Fitting a nanobody to GlcG

How can one binder cover exposed hydrocarbon while also satisfying the polar groups beside it? That is the problem posed by this site on the GlcG protein from Desulfovibrionaceae, where a strand, a loop and a helix bring together greasy side chains, backbone amides and charges of both signs. All structures and outcomes here come from computation, and none has been measured.

Target sequence: MHQTLPASNLLDLMGKVENEAGQGPPVCVAVVNASGKLAAFWGMDGTPDRVVTIAQNKAYTAMRMGTSTKAFRERLQREQLAASDFCDTSLTPLEGGIPLMGVNGRCIGGLGVSGRKTSDDHDLAVRLTDILQRALAD

Starting nanobody (VHH): EVQLVESGGGVVQPGGSLRLSCVASRISVSSVGMAWYRQTPGNQRDWLATILSSGRIVYADSVKGRFTVSRDNAKNTVYLQMNSLRPEDTALYYCRDFYAIYWGQGTLVTVSS

Backbone model:
Amino acid sequence: MHQTLPASNLLDLMGKVENEAGQGPPVCVAVVNASGKLAAFWGMDGTPDRVVTIAQNKAYTAMRMGTSTKAFRERLQREQLAASDFCDTSLTPLEGGIPLMGVNGRCIGGLGVSGRKTSDDHDLAVRLTDILQRALAD
Amino acid sequence: EVQLVESGGGVVQPGGSLRLSCVASRISVSSVGMAWYRQTPGNQRDWLATILSSGRIVYADSVKGRFTVSRDNAKNTVYLQMNSLRPEDTALYYCRDFYAIYWGQGTLVTVSS
């Protein structure tokens, strides 16, 4: 089973971002690989500079933790922890990060969206992840 | 809101069997792959098996031959049949969607004499 993030699939995904984002504030979308390195990025015109970093940190957090950043936030609340307790300043509990999973349960990367309300960022990240994961399964 | 609810856990003697269920709402198990994990106290969650939307199933080496995943699309439910249970299988068992967005609450399995 193929468990990498081919550049062609990431390029195709980024080409769909504006259509999937639809109406609303502009967003940034980031994908990191299993090493935590940026593998793809797309920023819609008009996104503030801080959104660029936040999208990347959401992707990174989802990869690092192997779960959505929403689930990471819920874990922090349940266990009475802060993200800083993990000794990694790039971790964010802001919703909008979704892990990219291989069929063998291994995390192969992460996808992050920023630029809107965090619940909207999460919903868009889910749709983009679904598109990418289906393409990888072909 | 998407919910995943596990059930079927309990206490069983070594060598016994249990069947766990994961009932999904507001997400289709046939359209979105599903996965089973388990967790012991103080440890990270271990992946056990994945059933893809296509119906293809992949198992972790630690459970091949003992655990079987199946799916009932009409009930929007995924099952984990666990046979030849060992004390080491004692854990909290979770289902999640393949994309790792949603988790269930877990169902406890205890394998003890």

Residues are numbered sequentially along each chain, without an antibody numbering scheme. The target's strand carries I98, P99 and M101, its loop runs from G102 to G105, and its helix presents V126, T129, D130, Q133, R134 and A137. The binder meets the loop mainly with CDR2 and framework residue W47, and the strand and helix mainly with CDR3. Each variant makes one mutation in the baseline, the best design up to that point.

The binder's Y102, in CDR3, only grazes the target's H122. Which way does affinity move with Y102I?

Prediction: Downward. The variant has no reliable modelled pose, and Y102 stays. So faint a contact hardly explains the loss, though the tyrosine may help support CDR3 itself.

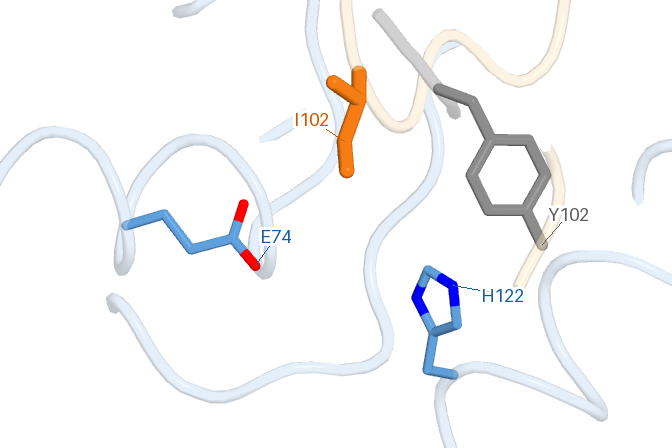
Y102I near the target's E74 and H122, with the old side chain gray, the new one orange and target residues blue, as in every close-up. Each close-up shows one of several predicted models, with close polar atoms joined by dashes; the text follows the consensus of the predictions, so the two can differ.

The binder's Y99, in CDR3, lies against T129, D130 and Q133 on the target's helix and hydrogen-bonds to D130. What is the call on Y99R: keep, cut or indifferent?

Prediction: Keep; binding improves, and R99 enters the baseline. The arginine makes only light contact with the target's I98, P99, M101, V126, D130 and Q133. Meanwhile the binder's R96 loses its hydrogen bond to the target's G66 backbone, and the binder's A100 loses its backbone bond to S68 and its contact with P99. These contacts do not account for the gain, but a positive charge near the acidic D130 is a plausible cause.

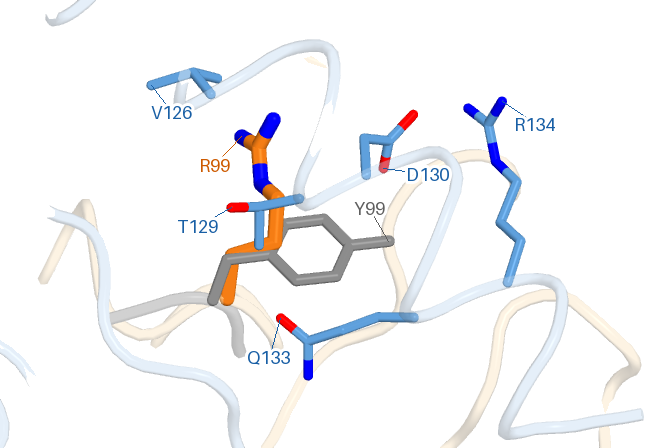
Y99R with the target's V126, T129, D130, Q133 and R134.

The binder's V58, in CDR2, rests on the target's V103. Were the binder to carry V58T, how would it fare against the baseline?

Prediction: Likely far worse. No convincing pose emerges, so V58 remains. Threonine has nearly the shape of valine but trades a methyl for a hydroxyl, which is probably a poor neighbor for the hydrocarbon of the target's V103.

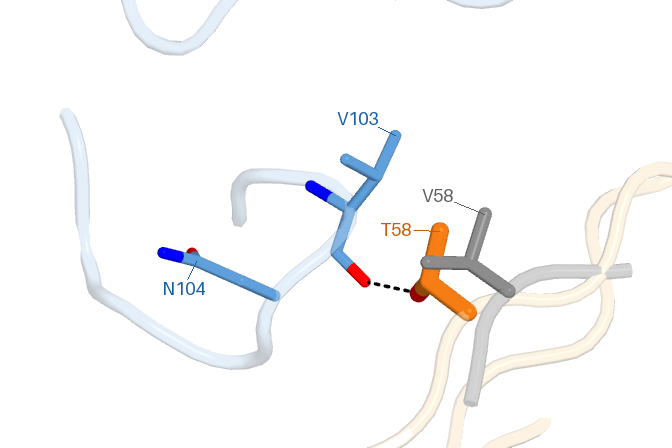
V58T with the target's V103 and N104.

In the baseline, the binder's CDR3 residue F98 sits against the target's M101, G102, V103 and Q133. Is F98H likely to make the binder stickier?

Prediction: Yes, likely stickier, and H98 is carried forward. The histidine still touches the target's M101 and adds hydrogen bonds to that residue's backbone and to Q133. It appears to suit this mixed surface because it keeps a flat ring while supplying nitrogens for polar partners that phenylalanine cannot satisfy.

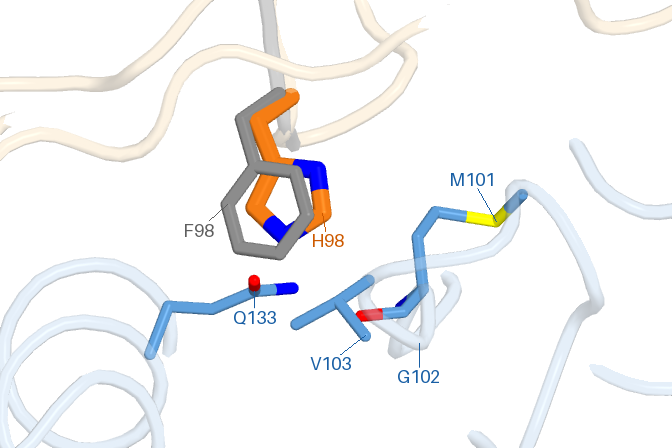
F98H with the target's M101, G102, V103 and Q133.

The binder's R96, at the base of CDR3, now just brushes the target's M101. Does R96S reduce affinity?

Prediction: Yes, it reduces it, and R96 is retained. Serine makes no lasting contact with the target. Since arginine makes so little itself, the contacts leave the cause unclear; its length or charge may help organize the binder's loop.

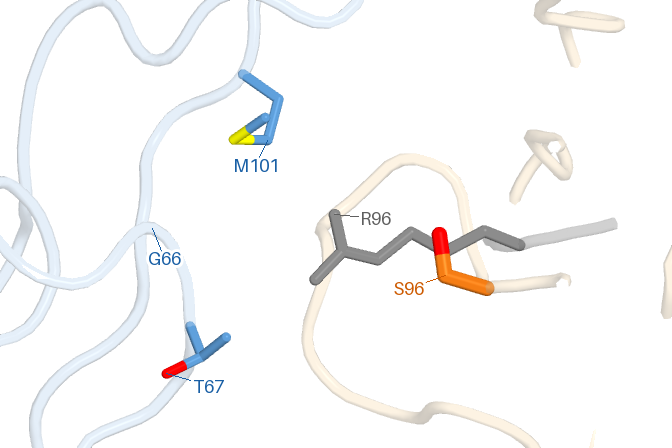
R96S with the target's G66, T67 and M101.

The binder's A100, in CDR3, nestles against M101 on the target's strand. In which direction does A100I move affinity?

Prediction: Sharply downward. The complex cannot be modelled with confidence, and A100 stays. Although the neighboring surface is greasy, there is probably too little room for a larger side chain without displacing CDR3.

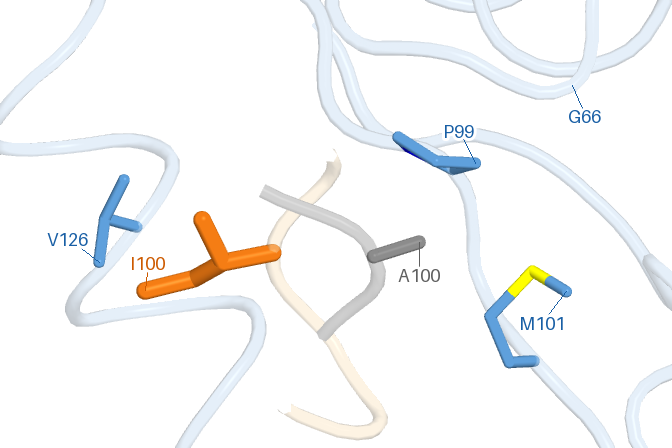
A100I with the target's G66, P99, M101 and V126.

In the current baseline, which includes H98, the binder's R99 forms a salt bridge with the target's D130. Should R99G be kept, cut or met with indifference?

Prediction: Cut; binding worsens greatly. Glycine only skims the target's I98, P99, M101 and Q133, and the salt bridge is gone. Removing the side chain takes away both charge and reach, and the added backbone flexibility may also loosen CDR3.

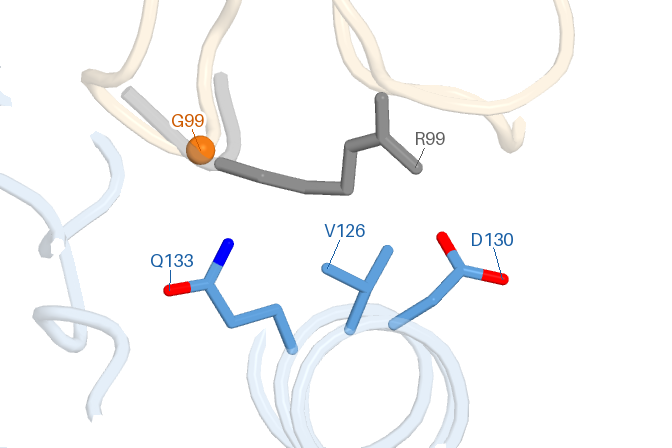
R99G with the target's V126, D130 and Q133.

The baseline therefore still pairs the binder's R99 with the target's D130. How would a binder carrying R99M compare?

Prediction: Likely worse, so R99 remains. Methionine lies along the target's V126, T129 and D130 but cannot form a salt bridge. Its loss is smaller than glycine's, which suggests that a long side chain is useful against this helix and that a positive tip is better still.

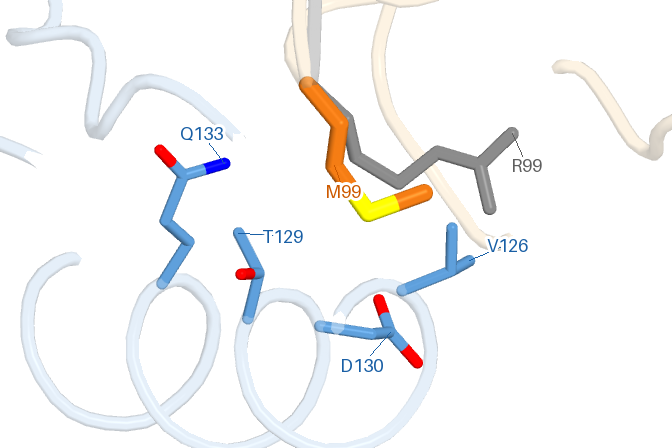
R99M with the target's V126, T129, D130 and Q133.

Return to the binder's R96 and its glancing contact with the target's M101. Would R96H make the binder stickier?

Prediction: No, likely much less sticky, and R96 stays. Histidine finds no steady partner on the target, although the binder's R99 gains close contact with D130. The contacts again offer little explanation. Both serine and histidine are shorter than arginine and lack its dependable charge, so either property could matter.

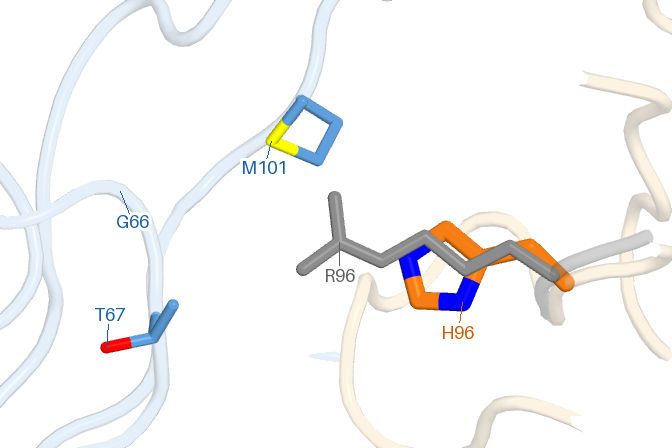
R96H with the target's G66, T67 and M101.

The binder's T50, at the start of CDR2, hydrogen-bonds to the backbone of the target's V103. Does T50P lower affinity?

Prediction: Yes, it lowers it greatly. The variant yields no trustworthy pose, and T50 is retained. Proline has no hydroxyl for that hydrogen bond, and its ring may also distort the binder's backbone. This mutation alone cannot separate the two effects.

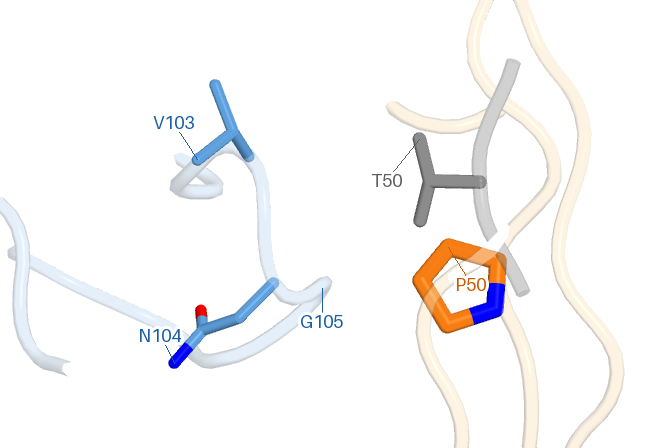
T50P with the target's V103, N104 and G105.

The binder's L52, in CDR2, touches both V103 in the target's loop and A137 on its helix. Where does affinity go with L52R?

Prediction: Steeply downward. The binder has no dependable placement, so L52 stays. Both target partners are nonpolar, and a long, charged side chain between them would probably lose contact with water without finding a countercharge.

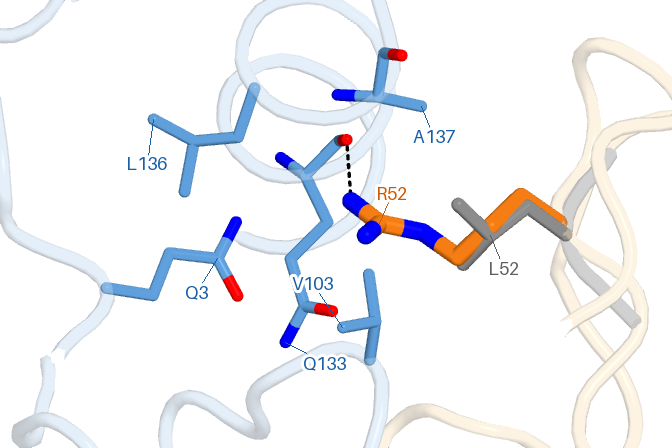
L52R with the target's Q3, V103, Q133, L136 and A137.

The binder's V58 still leans on the target's V103. What is the verdict on V58F: keep, cut or indifferent?

Prediction: Keep; binding improves, and F58 joins the baseline. The ring maintains contact with the target's V103 and also reaches its M1. Elsewhere, the binder's W47 gains contact with V103, and the binder's S54 with A137. Taken with V58T, this suggests that the position favors a nonpolar side chain and has room for a large one.

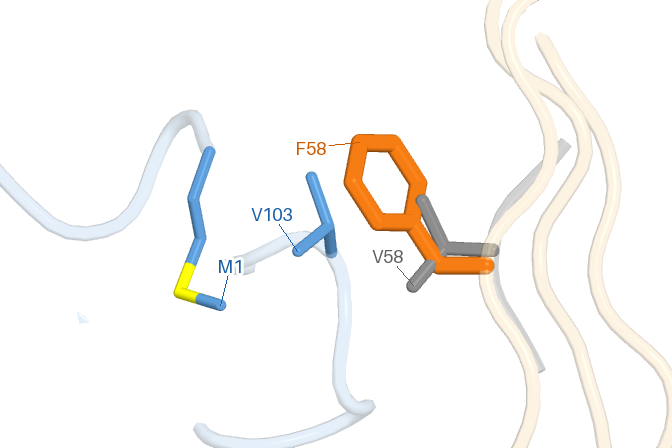
V58F with the target's M1 and V103.

In this baseline, the binder's T50 keeps its hydrogen bond to the target's V103 backbone. How would the binder fare with T50I?

Prediction: Likely far worse. No credible pose is found, and T50 remains. Isoleucine is branched like threonine and suits a strand, yet it is larger and has no hydroxyl. The missing hydrogen bond is common to proline and isoleucine, making it the simplest explanation for both results.

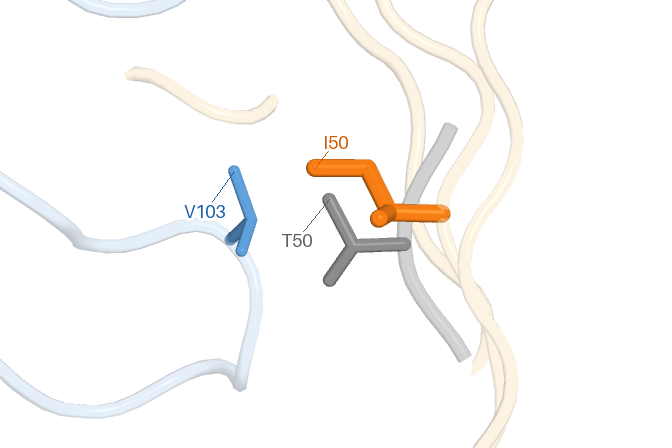
T50I with the target's V103.

The binder's S53, in CDR2, makes only slight contact with the target's R134 and A137. Is the binder likely to be stickier with S53E?

Prediction: No, likely far less sticky, so S53 stays. Glutamate does settle against the target's R134 and forms a salt bridge with it. However, the binder's W47 loses contact with the target's V103, and the binder's S54 with A137. The new ion pair may pull CDR2 away from a better fit, a reminder to judge any added bond alongside what changes around it.

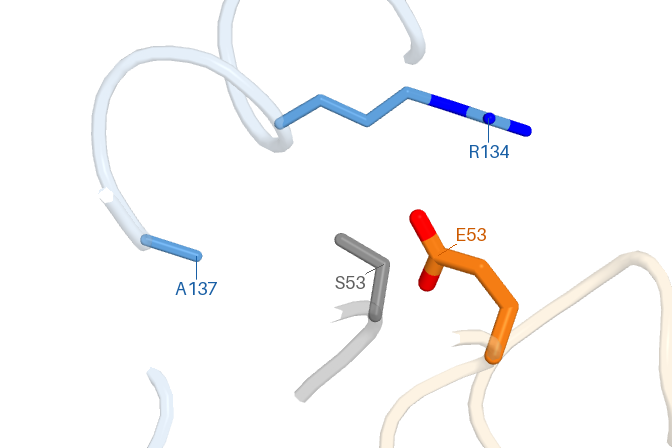
S53E with the target's R134 and A137.

The binder's A100 continues to sit against the target's M101. Does A100Y reduce affinity?

Prediction: Yes, it reduces it greatly, and A100 is retained. The pose shifts. Tyrosine touches the target's S68, I98, H122 and V126, while its backbone hydrogen-bonds to T67 and S68. The binder's R56 gains a hydrogen bond to the target's A137 backbone, and its R99 and I101 gain contacts with the target's I98 and T67, respectively. But the binder's L52 and S54 both leave A137, and its I101 leaves V126. As with isoleucine, the likely trouble is bulk, which here seems to be accommodated only by moving the binder into a poorer position.

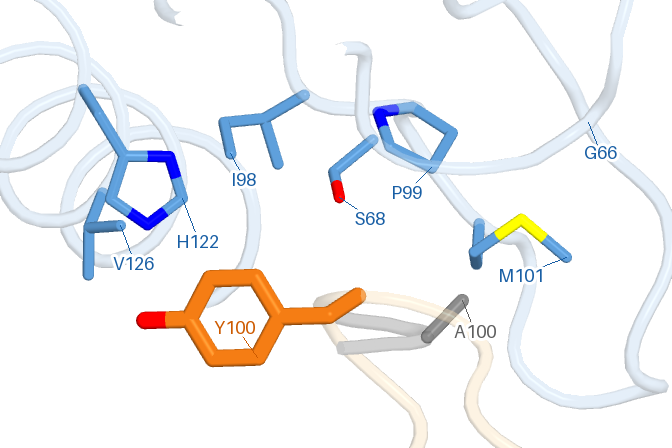
A100Y with the target's G66, S68, I98, P99, M101, H122 and V126.

The best design overall combines V58F, F98H and Y99R. It is predicted to bind far better than the starting nanobody, and its interface is modelled with confidence.

Final sequence: EVQLVESGGGVVQPGGSLRLSCVASRISVSSVGMAWYRQTPGNQRDWLATILSSGRIFYADSVKGRFTVSRDNAKNTVYLQMNSLRPEDTALYYCRDHRAIYWGQGTLVTVSS

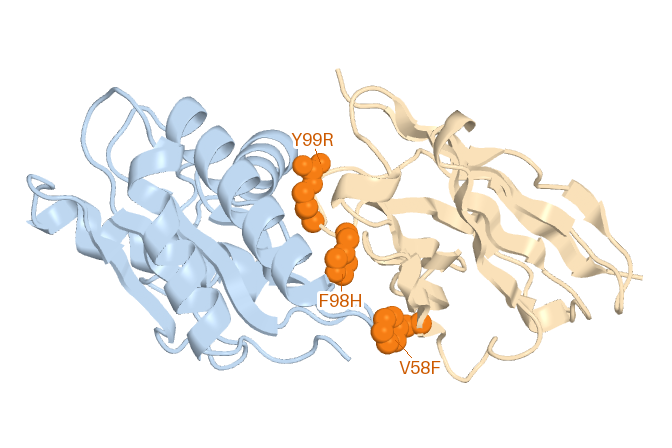
The whole final complex, with the target pale blue, the binder pale orange and the side chains that differ from the start shown as orange spheres.

What does this target want from a binder? Around the target's V103, the predictions favor a nonpolar cover made of the binder's W47, L52 and F58, with T50 supplying a hydroxyl to the target's backbone. At the target's M101, they favor a ring that can hydrogen-bond, as the binder's H98 does, and a small neighbor such as A100. Along the helix, they favor a long, positive side chain at binder position 99 to pair with the target's D130. The binder's I101 and S54 touch the target's V126 and A137, though neither of these binder positions was varied.

The predictions argue against a hydroxyl at binder position 58, a positive charge at 52, bulk at 100, and removing the hydroxyl at 50 or the charge at 99. They also disfavor glutamate at 53, even with its salt bridge. Finally, they favor keeping the binder's R96 and Y102, whose value is not evident from their faint contacts with the target.